Client: The target is a DM13 domain-containing protein from an unclassified Leptolyngbya: MSTFSGLEGHTTTGSIGVAVIAGVGGDLAFQNFQTDADTSDLRAYLTIRGDLSKRTVDLGALQQTSGSFNVPFPDDTDISLFNVLIVKSGDRCIGKAHIA

The starting binder is a nanobody, numbered sequentially along its chain: QVQLQESGGGLVQAGGSLKLSCTASGLTSGISAMGWFRQIARKKREFVASIRVGTGRTNYLDSVKGRFIISRDDAKNTLYLQMNSLKPEDTAVYYCAAFEFVFSGSSFSPYEYWGQGTQVTVSS

Here is the predicted structure of the unmutated complex.
Amino acid sequence: MSTFSGLEGHTTTGSIGVAVIAGVGGDLAFQNFQTDADTSDLRAYLTIRGDLSKRTVDLGALQQTSGSFNVPFPDDTDISLFNVLIVKSGDRCIGKAHIA
Amino acid sequence: QVQLQESGGGLVQAGGSLKLSCTASGLTSGISAMGWFRQIARKKREFVASIRVGTGRTNYLDSVKGRFIISRDDAKNTLYLQMNSLKPEDTAVYYCAAFEFVFSGSSFSPYEYWGQGTQVTVSS
């Protein structure tokens, strides 16, 4: 289990889990996620060391913006290549969590 | 708890087709993916095809791509596998599986539910 920390002056809390079944795919589980940022345009990204200028996986807009929910990642994703999840509100990074 | 019941297996000549069905019952609302796996005699169970509930995204074992088609009827909680252009090497017991991604304590992991299997035999 890994916890969120806030970015750019925002408070973002909760935890993240990752599970994969070979051939089937995998999910990221957000648990007790909460942020004081604007939630109208939240998006999540898998990154290497939090660097959005390098290889990323765009997980898309979050369909639920607080609480506990799962986000599937694309079935061709090698999750082992990524170690930091970044959540953005619009153009601002508002939270991060280590996933490995 | 989830129960899975397969049907549709049998004996078929090479080049033929079969359609497998799997009906899920019980506490099915948490199922996030379903799939077909097969066990060829004296080998480990291998992945054949999967479908994600909700998105409908599919994935296939390379050797069955273009020949097998997985689908799901959400209203009936029924998973299908259309198997075309069958080859003797497709002979196996085919298992339906369902997966639920949940936390158990501090671990996020899949719960797995399995059917009893249905025999598919492809004669040359």
């Amino acid at each position: 289990m890994s916890t969120f920390s806030g970015l750019e002056g925002h408070t973002t809390t909760g935890s993240i889990g990752v599970a994969v079944i070979a051939g089937v795919g995998g999910d990221l589980a957000f648990q007790n996620f909460q942020t004081d940022a604007d939630t109208s345009d939240l998006r999540a990204y898998l990154t290497i060391r939090g660097d959005l200028s390098k290889r990323t996986v765009d997980l898309g807009a979050l369909q639920q913006t607080s609480g506990s929910f799962n986000v599937p990642f694309p079935d061709d994703t090698d999750i082992s290549l990524f170690n930091v999840l970044i959540v953005k509100s619009g153009d601002r990074c508002i939270g991060k969590a280590h996933i490995a | 708890q989830v129960q899975l019941q397969e049907s549709g297996g049998g004996l078929v000549q090479a080049g033929g087709s079969l359609k497998l069905s799997c009906t899920a019952s019980g506490l099915t609302s948490g199922i996030s993916a379903m799939g077909w796996f097969r066990q060829i005699a004296r080998k480990k169970r291998e992945f054949v095809a999967s479908i994600r509930v909700g998105t409908g995204r599919t994935n296939y074992l390379d050797s069955v791509k273009g020949r097998f088609i997985i689908s799901r009827d959400d209203a009936k909680n029924t998973l299908y596998l259309q198997m075309n252009s069958l080859k003797p090497e497709d002979t196996a017991v085919y298992y339906c599986a369902a997966f639920e991604f949940v936390f158990s304590g501090s671990s996020f992991s899949p719960y797995e539910y399995w059917g009893q299997g249905t025999q598919v035999t492809v004669s040359s």

Consultant: Everything said here about structures and binding comes from computational prediction rather than measurement.

Client: Histidine in place of the binder's Phe99 would impair recognition of the target. True?

Consultant: True, recognition is predicted to suffer badly. Phe99, in CDR3, lies against target Ile21 and Val24, and the variant has no reliable placement. Histidine is smaller and more polar, which probably suits that greasy patch poorly.

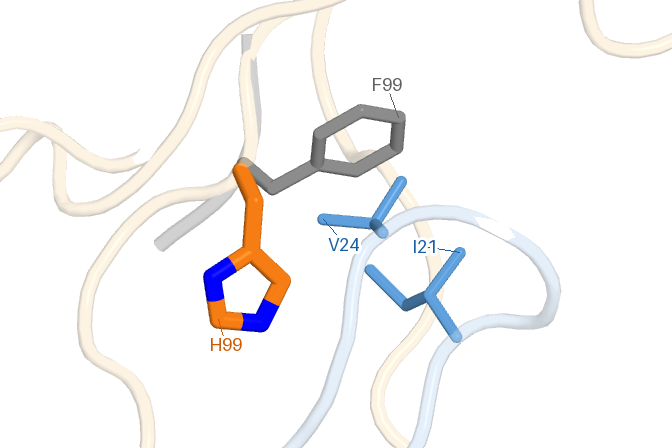
Histidine in place of Phe99, overlaid on the parent pose near target Ile21 and Val24, with the old side chain gray, the new orange and the target blue. Here and below, any dashes link polar atoms that lie close in one sampled model; the discussion ignores those that don't recur across predictions.

Client: Does it bind better with glycine in place of Ser50, threonine in place of Asn59 and tryptophan in place of Phe108?

Consultant: No, predicted binding is worse. In CDR2, Ser50 and Asn59 hydrogen-bond to the backbone of target Gly23, while Phe108 in CDR3 covers the target strands around Ala19 and Ala29. The variant's pose is uncertain, so no single mutation can be blamed.

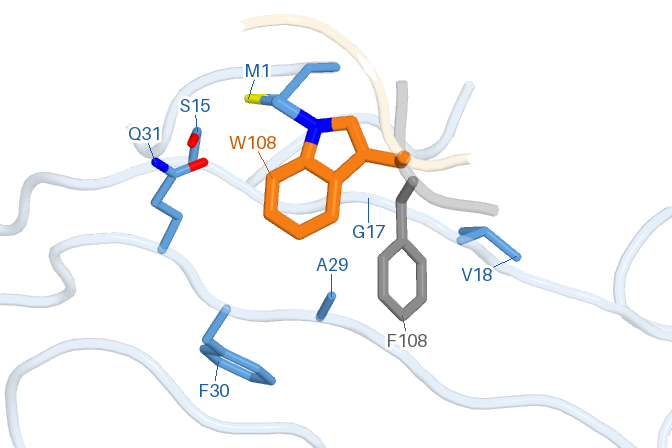
Tryptophan in place of Phe108, near target Gly17, Val18 and Ala29.

Client: I'm thinking about tyrosine in place of Arg57. Worth it?

Consultant: Not for binding; little change is expected. This CDR2 residue trades a salt bridge with target Asp75 for contact with Pro74 and Asp75, and the binder's Phe101 gains target Val20. These may offset each other. The parent sequence stays.

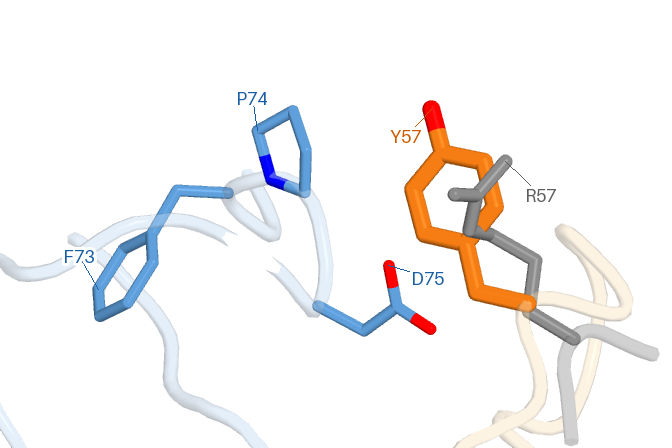
Tyrosine in place of Arg57, near target Pro74 and Asp75.

Client: Stronger or weaker binding with tyrosine in place of Ser50, tryptophan in place of Phe99 and phenylalanine in place of Ser109?

Consultant: Much weaker, by prediction, with no dependable pose. Ser50 and Phe99 both meet target Val24, and Ser109 grazes target Ala19. Enlarging them all may crowd the interface.

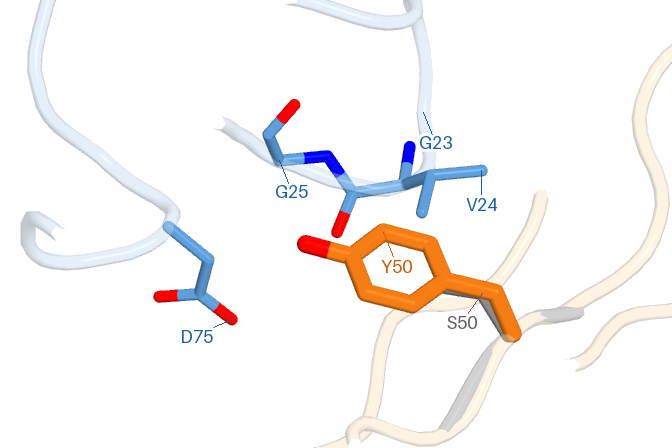
Tyrosine in place of Ser50, overlaid on the parent pose near target Gly23 and Val24.

Client: With asparagine in place of Ser50, leucine in place of Asn59 and valine in place of Pro110, is the complex more or less stable?

Consultant: Far less stable in the model, and its arrangement is unclear. Leucine's side chain cannot make Asn59's hydrogen bond to target Gly23, but Ser50's bond and Pro110's contact with target Ile21 are also at stake.

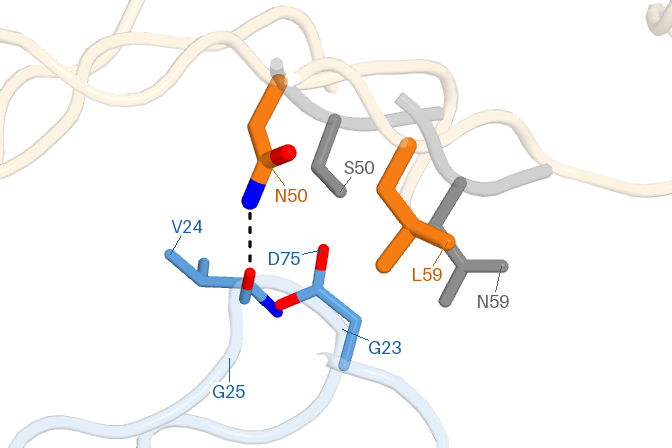
Asparagine in place of Ser50 and leucine in place of Asn59, near target Gly23 and Val24.

Client: Alanine in place of Pro110 would impair recognition. True?

Consultant: Not true; recognition is predicted to improve. Both side chains touch target Ile21, so the contacts don't explain it, though alanine may give CDR3 useful backbone freedom. Ala110 enters the parent sequence.

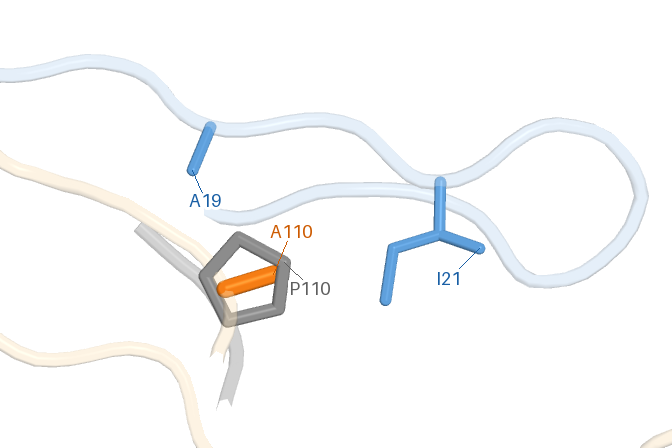
Alanine in place of Pro110, near target Ala19 and Ile21.

Client: Does it bind better with threonine in place of Val102, proline in place of Phe103 and proline in place of Ala110?

Consultant: No, the prediction is worse. Position 102 has no lasting target contact either way. Phe103 reaches target Met1, Ala29 and Gln31, whereas proline keeps only Ala29, and Phe108 loses target Asp27 and Asn70. Pro110 adds target Ala19, but reverses the earlier favorable mutation.

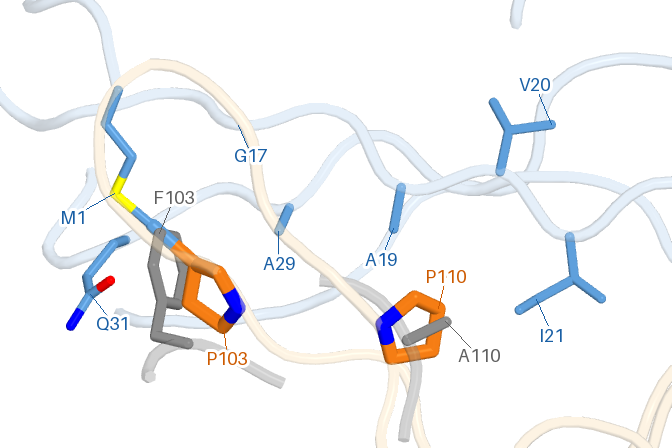
Prolines in place of Phe103 and Ala110, near target Ile21, Ala29 and Gln31.

Client: What about alanine in place of Ser50, asparagine in place of Arg52 and lysine in place of Ser106? Worth it?

Consultant: Probably not; predicted binding falls sharply, leaving no trustworthy pose. Arg52 in CDR2 pairs with target Asp27 and bonds to the backbone of target Gly26. Neutral asparagine cannot form that salt bridge, and alanine removes Ser50's hydroxyl. Either could matter; Ser106 only skims target Met1.

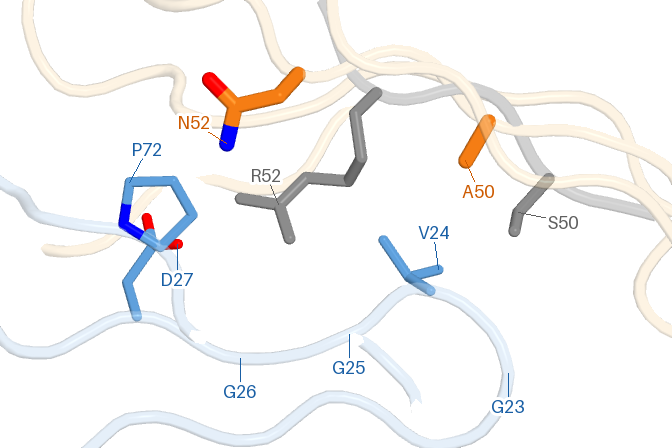
Asparagine in place of Arg52 and alanine in place of Ser50, near target Gly23, Gly26 and Asp27.

Client: Stronger or weaker with tyrosine in place of Arg57, tryptophan in place of Phe103 and methionine in place of Phe108?

Consultant: Weaker, as modelled. Tyr57 loses arginine's light touch on target Pro74 and Asp75. Trp103 trades target Met1 for Ile16 and Gly17, and Met108 gives up target Asp27 and Asn70. A new hydrogen bond from the binder's Ser32 to Asp27 apparently doesn't compensate.

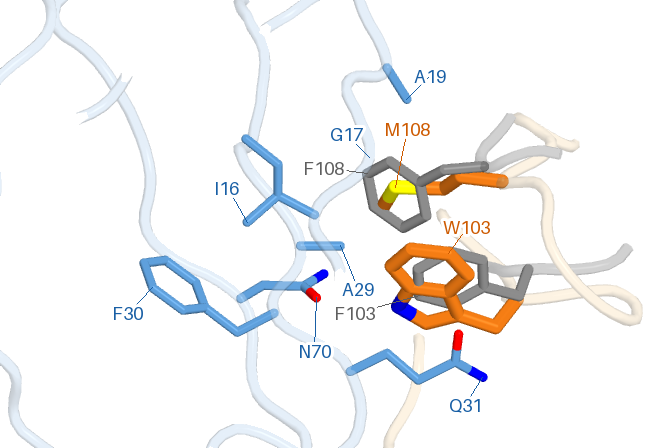
Methionine in place of Phe108 and tryptophan in place of Phe103, near target Gly17, Ala29 and Gln31.

Client: With only leucine in place of Phe108, is the complex more or less stable?

Consultant: Less stable, the prediction says. Leucine keeps target Gly17, Val18, Ala19 and Ala29 but not Asp27 or Asn70, and Phe101 loses target Gly26. In this parent sequence, the smaller side chain seems to leave useful surface uncovered.

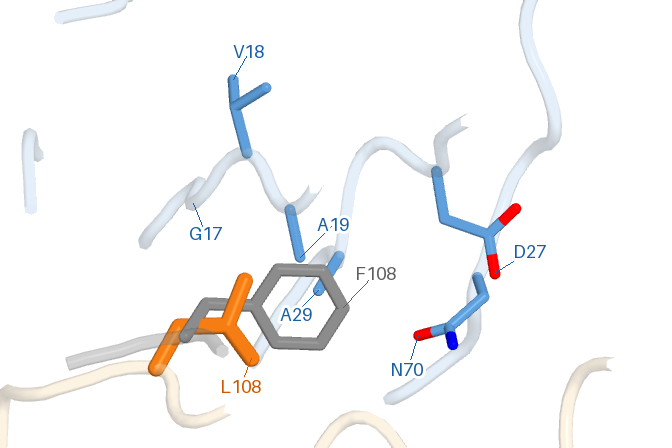
Leucine in place of Phe108, near target Ala19, Asp27 and Asn70.

Client: Tryptophan in place of Ser32, leucine in place of Phe108 and proline in place of Ala110 would impair recognition. True?

Consultant: Not true; predicted recognition improves. Ser32 in CDR1 only brushes target Asp27, whereas tryptophan hydrogen-bonds to it and spreads over target Ile21, Val24, Gly25 and Gly26. Glycines leave backbone exposed for a broad ring to rest on. Leu108 again covers less, and Pro110 has no steady contact, so tryptophan is the likely contributor. All three mutations enter the parent sequence.

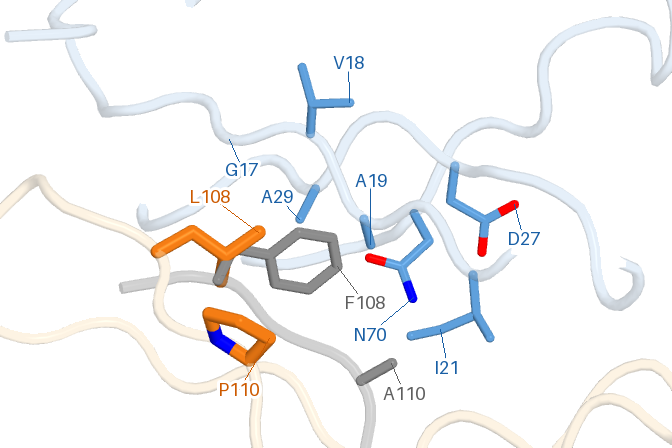
Leucine in place of Phe108 and proline in place of Ala110, near target Ala19, Ile21 and Ala29.

Client: Does it bind better with alanine in place of Ser50, tyrosine in place of Phe103 and isoleucine in place of Ser106?

Consultant: No, much worse in the prediction. Ala50 still meets target Val24, and position 106 remains peripheral. Tyr103 keeps target Gln31 but loses Ile16 and Ala29, while Trp32 loses target Gly25, Gly26 and its bond to Asp27. The disturbance seems to spread beyond the mutated sites.

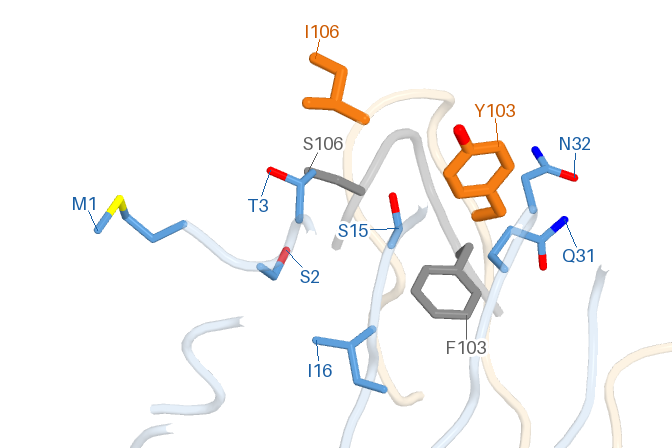
Tyrosine in place of Phe103 and isoleucine in place of Ser106, near target Ser15, Ile16 and Gln31.

Client: I'm considering serine in place of Trp32. Worth it?

Consultant: Probably not; a large loss of binding is predicted. Serine retains only a faint contact with target Asp27. Phe99, Phe101 and Pro110 recover some old contacts, but not enough. This lone reversal shows how heavily the parent sequence depends on Trp32.

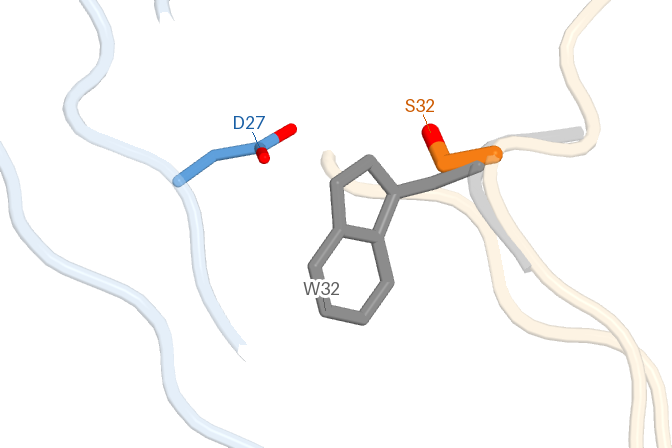
Serine in place of Trp32, with the old binder overlaid on the new pose, near target Asp27.

Client: Stronger or weaker with tyrosine in place of both Phe101 and Phe103, and asparagine in place of Gly105?

Consultant: Far weaker, computationally, with no convincing placement. Phe101 rests on target Ala19, Val20 and Ile21, and Phe103 on target Ile16, Ala29 and Gln31. Hydroxyls may be unwelcome on this largely nonpolar surface, or losing glycine may strain the loop.

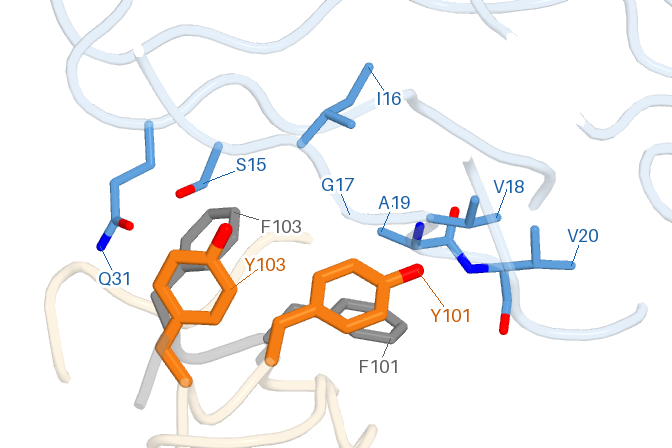
Tyrosines in place of Phe101 and Phe103, overlaid on the parent pose near target Ile16, Ala19 and Val20.

Client: With serine in place of Gly30, alanine in place of Glu100 and leucine in place of Ser109, is the complex more or less stable?

Consultant: More stable, in the model. None of these positions steadily touches the target before or after, so contacts offer no explanation. An effect on the shapes of CDR1 and CDR3 is conceivable. All three join the parent sequence.

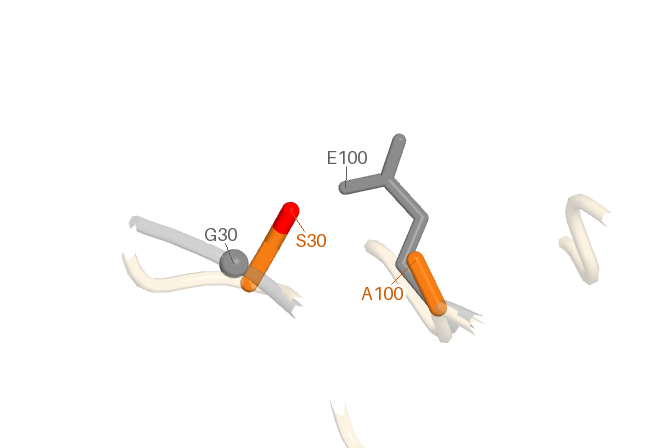
Serine in place of Gly30 and alanine in place of Glu100, with no target residue close enough to draw.

Client: Methionine in place of Asn59, asparagine in place of Gly105 and isoleucine in place of Leu108 would impair recognition. True?

Consultant: True, impairment is predicted. Met59 touches target Asp75 instead of bonding to Gly23, and Asn105 loses glycine's backbone hydrogen bond to target Gln31. Ile108 shifts from target Val18 and Ala19 toward Ser15, Ile16 and Gln31. Trp32's bond to target Asp27 also goes, and the lost bonds plausibly outweigh the new contacts.

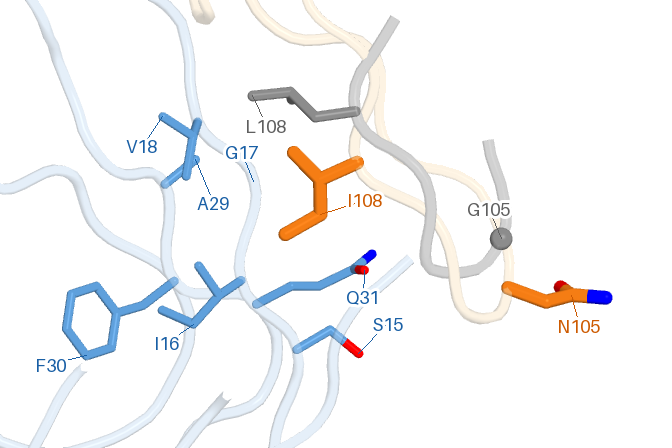
Isoleucine in place of Leu108 and asparagine in place of Gly105, near target Ile16, Val18 and Gln31.

Client: Does it bind better with phenylalanine in place of Arg52, glutamate in place of Asn59 and tryptophan in place of Phe103?

Consultant: No, predicted binding is far worse, and the pose is unresolved. Phenylalanine cannot form Arg52's salt bridge with target Asp27. Glutamate replaces the hydrogen-bond donor to target Gly23 with a negative charge, and Trp103 adds bulk. Their separate effects are unknown.

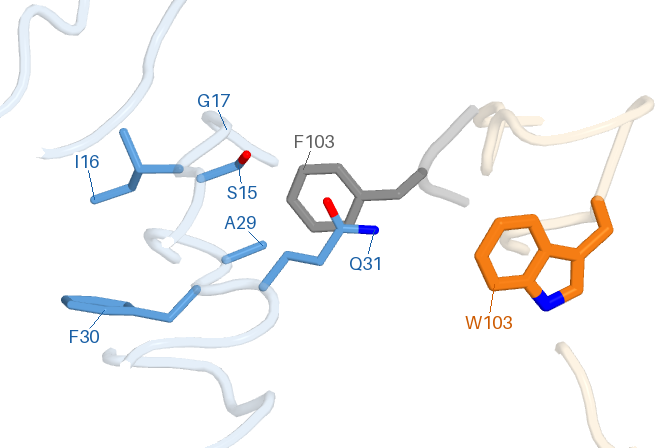
Tryptophan in place of Phe103, overlaid on the parent pose near target Ile16, Ala29 and Gln31.

Client: Is it worth putting glutamine in place of Ser50, proline in place of Phe99 and tyrosine in place of Phe103?

Consultant: Probably not; binding is expected to drop steeply, and no firm pose emerges. Proline removes the ring that meets target Ile21, as well as constraining the backbone. Glutamine may crowd target Val24, and tyrosine adds polarity near target Ile16 and Ala29.

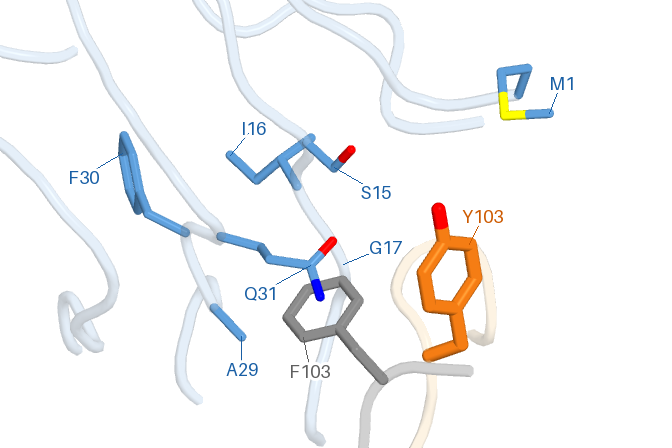
Tyrosine in place of Phe103, overlaid on the parent pose near target Ile16, Ala29 and Gln31.

Client: Stronger or weaker with arginine in place of Trp32, phenylalanine in place of Leu108 and serine in place of Leu109?

Consultant: Much weaker, by prediction. Arg32 forms a salt bridge with target Asp27 and touches Asn70, but abandons tryptophan's broad footprint. Phe108 regains target Asp27, and Ser109 just reaches target Ala19. As with serine at 32, losing the ring is the likeliest cause.

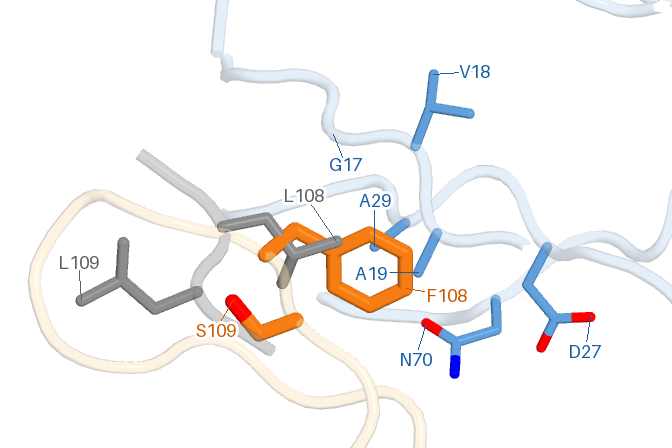
Phenylalanine in place of Leu108 and serine in place of Leu109, near target Ala19, Asp27 and Ala29.

Client: Which design is best overall?

Consultant: The current parent sequence, with Ser30, Trp32, Ala100, Leu108 and Leu109 as its differences from the start. It is predicted to bind far better than the starting design, with a confidently modelled interface: QVQLQESGGGLVQAGGSLKLSCTASGLTSSIWAMGWFRQIARKKREFVASIRVGTGRTNYLDSVKGRFIISRDDAKNTLYLQMNSLKPEDTAVYYCAAFAFVFSGSSLLPYEYWGQGTQVTVSS

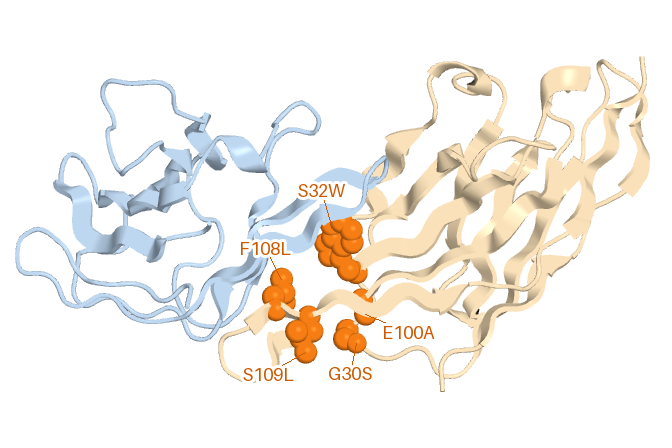
The whole final complex, with the target pale blue, the binder pale orange and side chains differing from the start as orange spheres.

Client: So what does this target want from a binder?

Consultant: The predictions favor broad hydrophobic coverage, secured by polar bonds. The clearest preference is tryptophan at binder position 32, covering target Ile21 and the Val24 to Asp27 stretch while hydrogen-bonding to Asp27. Phenylalanines at 99, 101 and 103 cover the surface around target Ile21, Ala19 and Ala29, and framework Phe47 meets target Gly23 and Val24. Position 108 suits a hydrophobic side chain, with leucine trailing phenylalanine before Trp32 arrives but serving alongside it.

The favored design also keeps a small Ser50 beside target Val24, Arg52 paired with target Asp27, Asn59 bonded to target Gly23 and Gly105 bonded to target Gln31. Position 57 looks more tolerant, and Ser30, Ala100 and Leu109 help as a group without steady contacts.

The predictions argue most directly against serine at 32 and histidine at 99. They also discourage replacing Ser50, Arg52, Asn59, Phe101, Phe103 or Gly105, though that evidence comes entirely from combined mutations.